# Nanobody design against a Micrococcales YybH family protein

The target was a YybH family protein from Micrococcales, and the sequence used may represent a single domain. The site was a largely helical surface where charged side chains bordered a nonpolar patch.

Target sequence: MASRQRRREIKEHTPAARALADLIGATNTHDFDMVSPLLAPDVVYHFTDETVRGRAAAREYFERTWHTVRDEEYGIEDVEWLVSSEATAVASYRFVWRGIIDGLPRSGSGRATNVFVRAAENRWLLAHEHLSPEPGAT

Starting nanobody (VHH): QVQLVESGGGLVQAGGSLRLSCAASGIIISDVVMAWYRQDPGKQRALVARITFDGGTKYDDSVKGRFTISRDNAKNTVHLQMNSLKPEDTAVYYCNALYLSTFEEYWGQGTQVTVSS

Structure prediction before any mutation:
Amino acid sequence: MASRQRRREIKEHTPAARALADLIGATNTHDFDMVSPLLAPDVVYHFTDETVRGRAAAREYFERTWHTVRDEEYGIEDVEWLVSSEATAVASYRFVWRGIIDGLPRSGSGRATNVFVRAAENRWLLAHEHLSPEPGAT
Amino acid sequence: QVQLVESGGGLVQAGGSLRLSCAASGIIISDVVMAWYRQDPGKQRALVARITFDGGTKYDDSVKGRFTISRDNAKNTVHLQMNSLKPEDTAVYYCNALYLSTFEEYWGQGTQVTVSS
Repeated sequence: MASRQRRREIKEHTPAARALADLIGATNTHDFDMVSPLLAPDVVYHFTDETVRGRAAAREYFERTWHTVRDEEYGIEDVEWLVSSEATAVASYRFVWRGIIDGLPRSGSGRATNVFVRAAENRWLLAHEHLSPEPGAT
Repeated sequence: QVQLVESGGGLVQAGGSLRLSCAASGIIISDVVMAWYRQDPGKQRALVARITFDGGTKYDDSVKGRFTISRDNAKNTVHLQMNSLKPEDTAVYYCNALYLSTFEEYWGQGTQVTVSS
């Protein structure tokens, strides 16, 4: 009980929470040059359909996705900070997206875990993201 | 209250140099994407140069190799070093700050750069 309340109470004002908000905003620019500085150089993404490692592979995945999903809007809900330390923070959340694929409106959602690490100059960078589908979602 | 104050504009002969400065207050420049835009009469503002949190830069093709954007986080200032100036560089130059999390933008009042042939 107390540890779950503590995780919720510290969520929105930490440097890692700022980094997560910036990452979502950067994603919605559809410009990987805005996303790249928020990622660790050796970032690992486990997307639902592919694993990519490092900023170059992440760029290829994001740019392909933005080309396929036109006018994509990406958002997050129900953010819970599972770990919040001086060097590491871990968030769990529901992601949601919508956009246009082949001229038709499409949307989707799932679950995400993000690991943020503190780097030089107190910058917080995404080191790892793991996505899973919504349970029973269609 | 956020303020961005440009300085360093003026009149210069073709081939010359200018250094624009943008002093920021009410905002910490390491929290935002900083940029320089230009505006020609009757046109929309166009990106000239941009610098992100990690120092990564992007330039309009017309200024690559001649202009350099930089930031000084300790002094909370952003600069545009403009070398090998051409008459077509004549414009009002604006400092811009963008919060990625909210897409809030802030603009300076602009500084005139005039390049005579």

All structures and outcomes here came from computational prediction, and none was confirmed by experiment. Residues are numbered sequentially along each chain, without an antibody numbering scheme. Each variant was built on and compared with the best design so far, called the template.

In the starting model, the binder's CDR1 used Asp31 for a salt bridge and a backbone hydrogen bond to target Arg18, and Val33 to cover target Met34. In CDR2, Arg50 paired with the target's own Asp31 and Asp33 and lay against Met34, while binder Phe53 and Asp54 met target Leu38 and Pro37, respectively. In CDR3, Leu100 rested on target Ala26, Ser101 on target Ala21, and Phe103 across target Gly25, Asn28 and Thr29.

## Target Arg18 and the surface around Leu38

Variant 1 combined D31S, F53Y and L100F, and it underperformed the starting design in silico by a wide margin. No reliable complex was predicted, so only the old contacts offered clues. Serine removed the binder charge that had paired with target Arg18, while the other edits added a hydroxyl near target Leu38 and a ring over Ala26. Either the lost charge or a poorer fit could have been responsible.

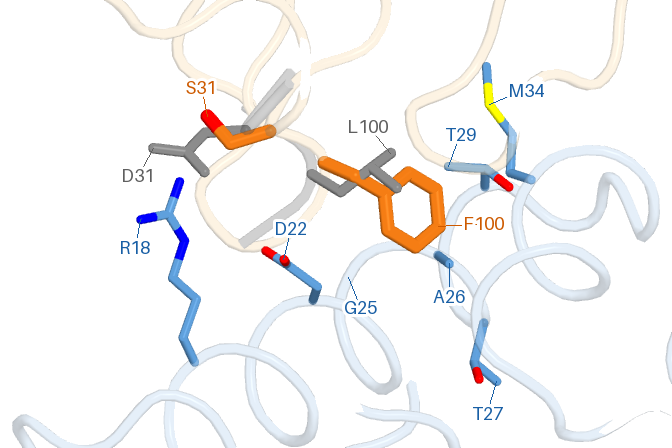
Binder edits L100F and D31S are laid onto the earlier pose near target Arg18, Ala26 and Met34, with old side chains gray, new ones orange and target residues blue. These views use one predicted model apiece and draw its polar contacts as dashes; the discussion ignores those that don't recur across predictions.

Variant 2 carried D31Q, F53Y and D54Y and was disfavored by the calculation. Binder Tyr53 hydrogen-bonded to target Asp22, and binder Tyr54 spread over target Met34, Pro37 and Leu38, with a hydrogen bond to the Met34 backbone. Binder Thr52 and Leu100 also reached Met34, and binder Lys58 paired with target Asp33.

However, binder Gln31 only grazed target Arg18, and binder Ser101 left target Ala21. The lost Arg18 interactions may have outweighed all the additions, although no edit was tested alone.

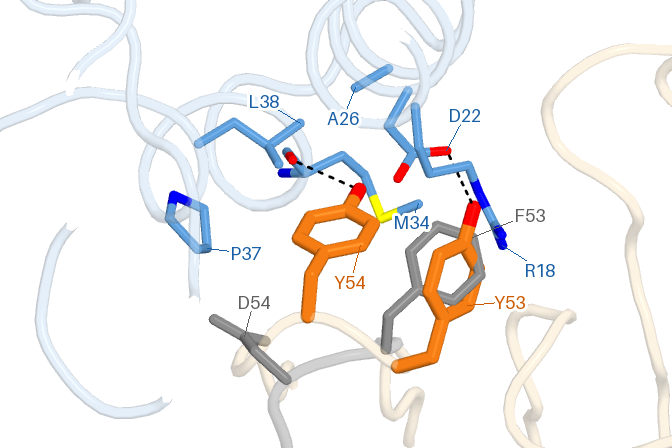
Binder edits D54Y and F53Y are shown near target Asp22, Met34, Pro37 and Leu38, with the old binder laid onto the new pose.

## CDR3 and the charged residues around target Asp22

Variant 3, with Y99D and S101G in CDR3, was predicted to boost binding and became the template. Binder Tyr99 had made little contact with target Arg18, whereas Asp99 formed a salt bridge to it, despite lying near the like charge of target Asp22. Binder Gly101 exchanged the serine's contact with target Ala21 for a backbone hydrogen bond to Asp22. Binder Leu100 also settled against Asp22, while Phe103 lost touch with target Asn28.

The new charge pair plausibly helped, and glycine's flexibility may have let the loop approach the helix. Their contributions could not be separated.

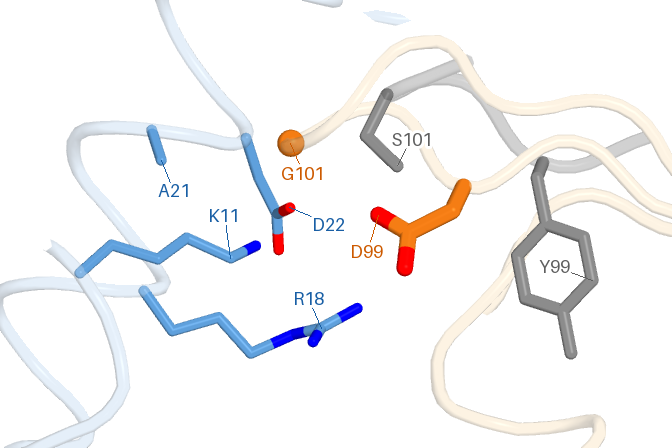
Binder edits S101G and Y99D are shown with target Lys11, Arg18, Ala21 and Asp22.

Variant 4 paired D54Y with E104Y, and the calculation strongly disfavored it. In the template, binder Glu104 formed a salt bridge with target Arg8, and binder Asp54 lay against target Pro37. The variant could not be placed with confidence. Replacing two acids with bulky neutral rings may have spoiled the match to this arginine-rich target.

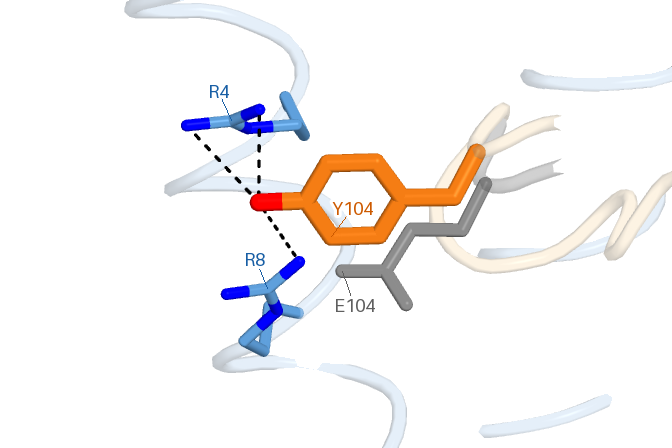
Binder edit E104Y is shown with target Arg4 and Arg8.

Variant 5 introduced F53N, D54E and G101E, which together were predicted to diminish binding sharply. Its position on the target was uncertain. Asparagine removed the binder ring that had covered target Pro37 and Leu38, and Glu54 lengthened the acid beside Pro37. Glu101 put a negative side chain where the binder backbone had bonded to target Asp22, making crowding and repulsion plausible.

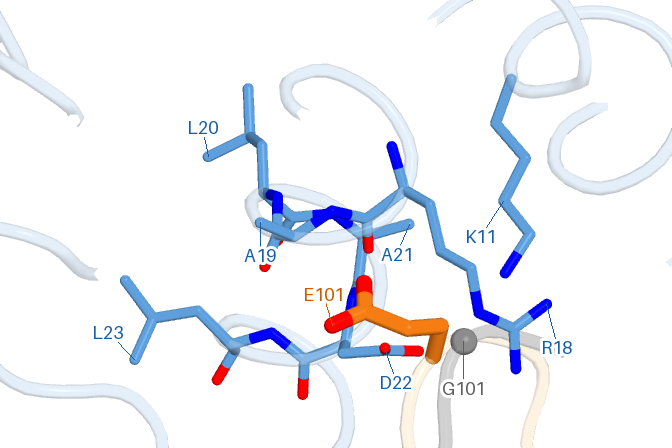
Binder edit G101E is laid onto the earlier pose near target Arg18, Ala21 and Asp22.

## CDR2 at target Pro37

Variant 6 made the edits T52V, F53L and G56T and outperformed the template in silico. Binder Thr52 had only skimmed the target, but Val52 sat against target Pro37. Valine has a methyl in place of threonine's hydroxyl, which should suit proline's nonpolar ring. Binder Leu53 made looser contact with target Pro37 and Leu38 than phenylalanine had, and position 56 had no lasting contact before or after.

The valine contact was the most visible gain, though it was not isolated. All three edits were carried forward.

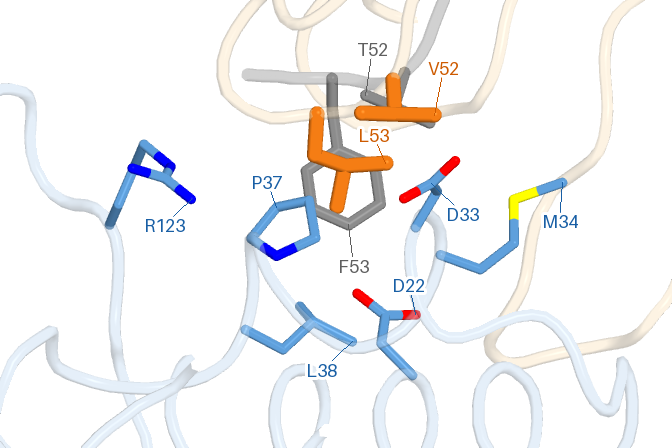
Binder edits F53L and T52V are shown with target Met34, Pro37, Leu38 and Arg123.

## The surface around target Ala26 and Met34

Variant 7, carrying V52E, L100R and G101E, was heavily disfavored by the calculation. It gave no dependable binding arrangement. Each edit put a charge at a close contact: binder Val52 had touched target Pro37, Leu100 had covered target Asp22 and Ala26, and Gly101 had bonded to Asp22. Arginine might in principle pair with that aspartate, but stripping water from charged groups is costly and may have overwhelmed any benefit.

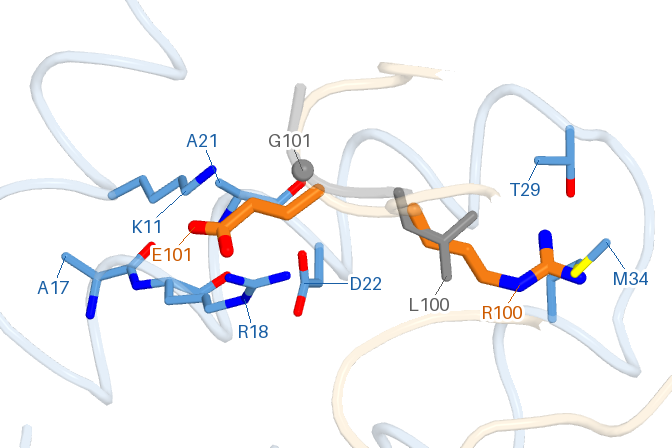
Binder edits L100R and G101E are laid onto the earlier pose near target Arg18, Ala21, Asp22 and Met34.

Variant 8 combined L98A, D99G and L100R and underperformed badly in silico. Again the complex was unresolved. Binder Asp99 had bridged target Lys11 and Arg18 in this template, which glycine could not do, and arginine replaced the nonpolar cover over target Ala26. Binder Leu98 had no stable target contact, so any effect of shortening it was probably indirect, perhaps through loop shape.

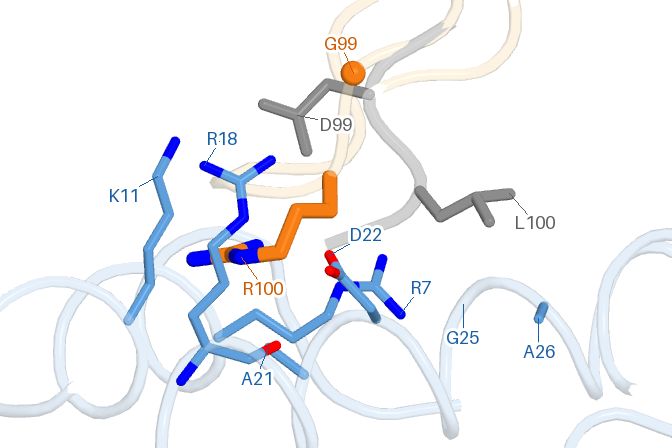
Binder edits L100R and D99G are laid onto the earlier pose near target Lys11, Arg18, Asp22 and Ala26.

In variant 9, V33W and L53N were predicted to diminish binding greatly. No trustworthy placement emerged. Binder Val33 had fitted against target Met34, where there may have been too little room for tryptophan. Asparagine also made binder position 53 polar, where leucine had lightly brushed target Pro37 and Leu38.

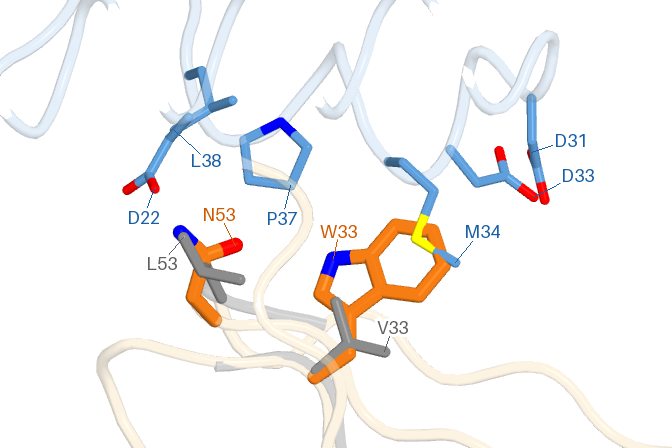
Binder edits V33W and L53N are laid onto the earlier pose near target Met34, Pro37 and Leu38.

Variant 10 brought in D31W, L100Y and F103Y, and it fell far below the template in silico. Its contacts could not be read reliably. The edits enlarged three binder residues already touching the target: Asp31 at Arg18, Leu100 at Asp22 and Ala26, and Phe103 at Gly25 and Thr29. The extra bulk may have held the loops away from the helix.

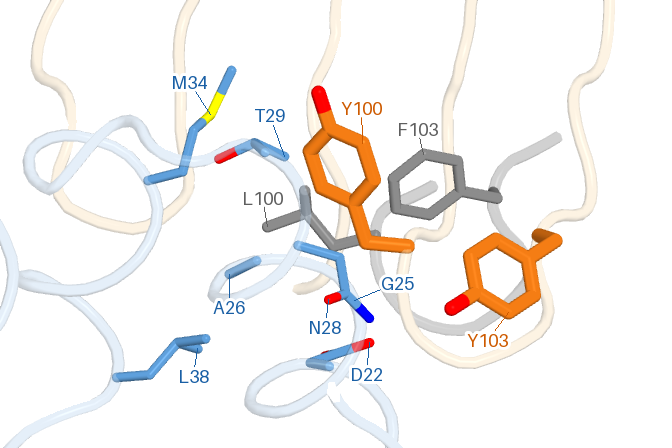
Binder edits L100Y and F103Y are shown with target Asp22, Gly25, Ala26 and Thr29.

## The flanks at target Arg18, Thr29 and Pro37

Variant 11 carried L53R, D54S and D99A and was strongly disfavored by the calculation. The prediction did not settle on a complex. Alanine could not keep the salt bridges from binder Asp99 to target Lys11 and Arg18, and serine shortened the side chain against target Pro37. With two acids gone and an arginine added near target Arg123, the more positive binder may have been repelled.

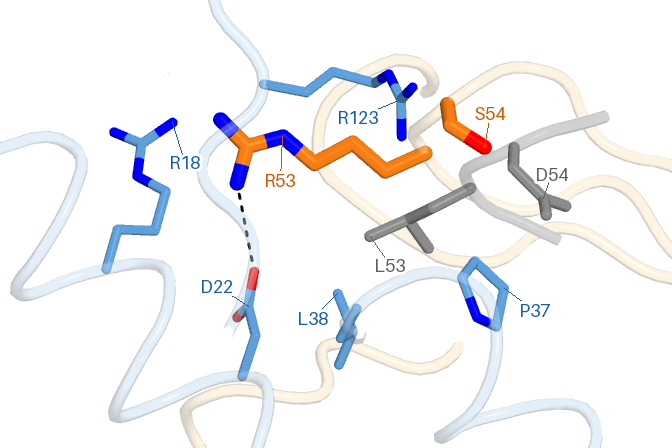
Binder edits L53R and D54S are shown with target Asp22, Pro37, Leu38 and Arg123.

Variant 12, with S30K, T102I and F103N, was favored by the calculation and became the template. None of the new side chains held a lasting contact. Binder position 30 had been clear of the target already, Thr102 had only grazed target Lys11, and removing Phe103 gave up contact with target Gly25 and Thr29. Binder Leu100 extended its reach to Gly25, but the contacts did not clearly explain the gain.

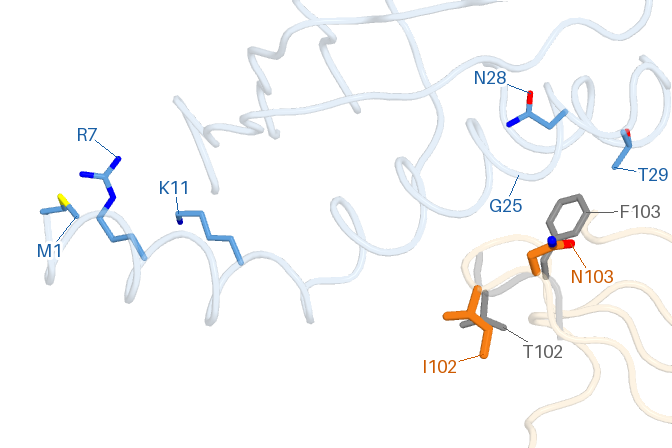
Binder edits F103N and T102I are shown with target Lys11, Gly25, Asn28 and Thr29.

In variant 13, D31G and D54N were predicted to diminish binding. Binder Gly31 lost the backbone hydrogen bond to target Arg18 and merely brushed target Asp22, while binder Asn54 stayed against target Pro37 as aspartate had. The missing bond, the loss of two negative charges, or both may have been responsible.

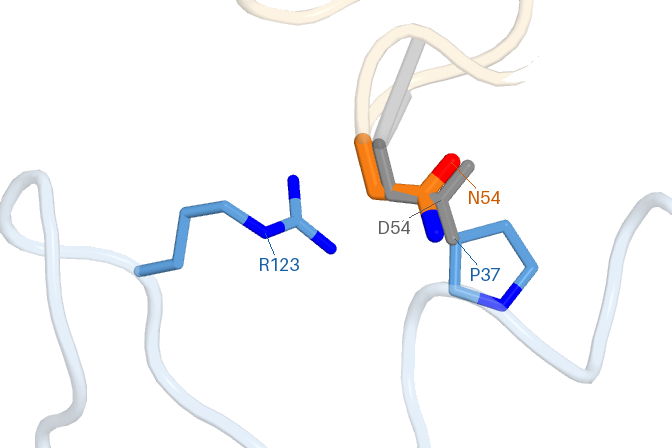
Binder edit D54N is shown with target Pro37 and Arg123.

Variant 14 combined D31Y, V52Q and D99E and greatly underperformed in silico. The nanobody shifted on the target. Binder Tyr31 lay against target Arg18 without the earlier hydrogen bond, and binder Glu99 paired with target Arg4 instead of Arg18. Binder Gln52 kept the contact with target Pro37 and bonded to the backbone of target Asp33, but binder Arg50 lost its salt bridge to that aspartate. The larger side chains may have pushed the charge pairs out of register.

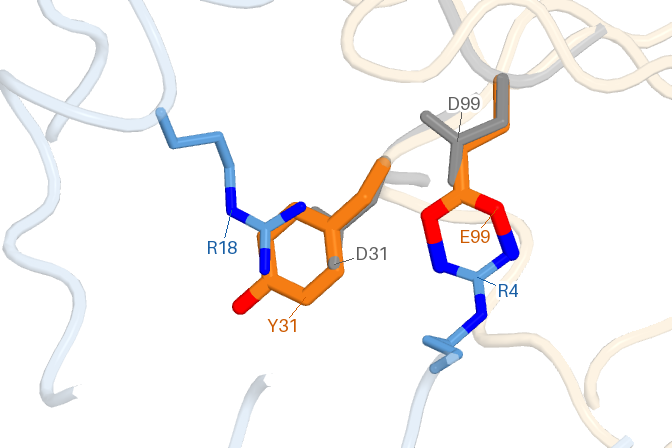
Binder edits D31Y and D99E are shown with target Arg4 and Arg18, with the old binder laid onto the new pose.

Variant 15 introduced L53S, G101S and N103Y, and the calculation disfavored it. Binder Ser101 kept the backbone bond to target Asp22, hydrogen-bonded to target Arg18 and touched target Ala21. Binder Tyr103 covered target Gly25, Asn28 and Thr29, which asparagine had left free, while binder Ser53 retained only a faint touch on target Pro37. The contacts, mostly gains, did not explain the decline, though losing the nonpolar side chain at binder position 53 may have contributed.

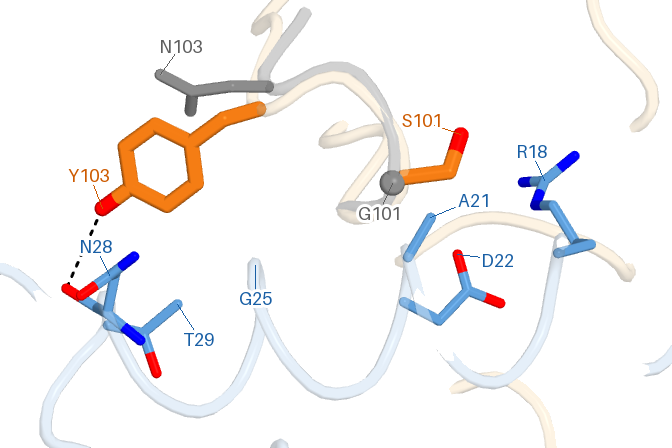
Binder edits G101S and N103Y are shown with target Arg18, Ala21, Asp22, Gly25, Asn28 and Thr29.

## The interface as a whole

Variant 12 was the best design overall. It far outperformed the starting nanobody in silico and had a confidently predicted interface. It carried S30K, T52V, F53L, G56T, Y99D, S101G, T102I and F103N.

Final nanobody: QVQLVESGGGLVQAGGSLRLSCAASGIIIKDVVMAWYRQDPGKQRALVARIVLDGTTKYDDSVKGRFTISRDNAKNTVHLQMNSLKPEDTAVYYCNALDLGINEEYWGQGTQVTVSS

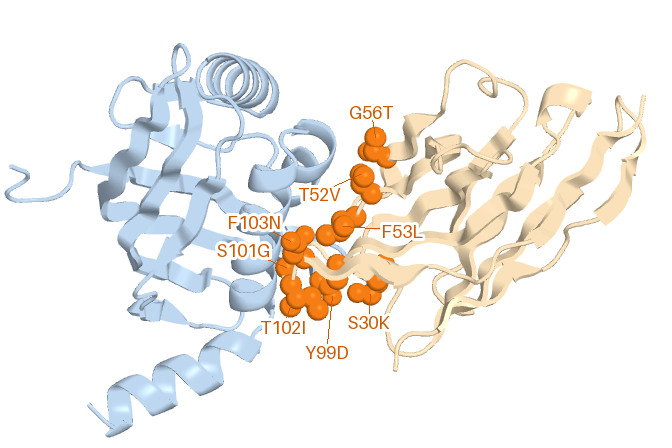
The final complex is shown with the target in pale blue, the binder in pale orange and the side chains that differ from the start as orange spheres.

The predictions favored matched charges around a compact nonpolar center, although every edit was tested in combination. Aspartates at binder positions 31 and 99 engaged target Arg18, through a backbone hydrogen bond and a salt bridge, respectively, while binder Arg50 paired with target Asp31 and Asp33. Modest aliphatic side chains suited the center: binder Val33 on target Met34, Val52 on target Pro37, and Leu100 over target Asp22, Gly25 and Ala26. Binder Asp54 also lay against Pro37, and the small Gly101 offered its backbone to Asp22.

The predictions disfavored variants that removed the acids at binder positions 31, 54, 99 or 104, put aromatic rings at 31, 33, 54 or 100, added charges at 52, 100 or 101, or made position 53 polar. Extra contacts alone did not ensure better predicted binding.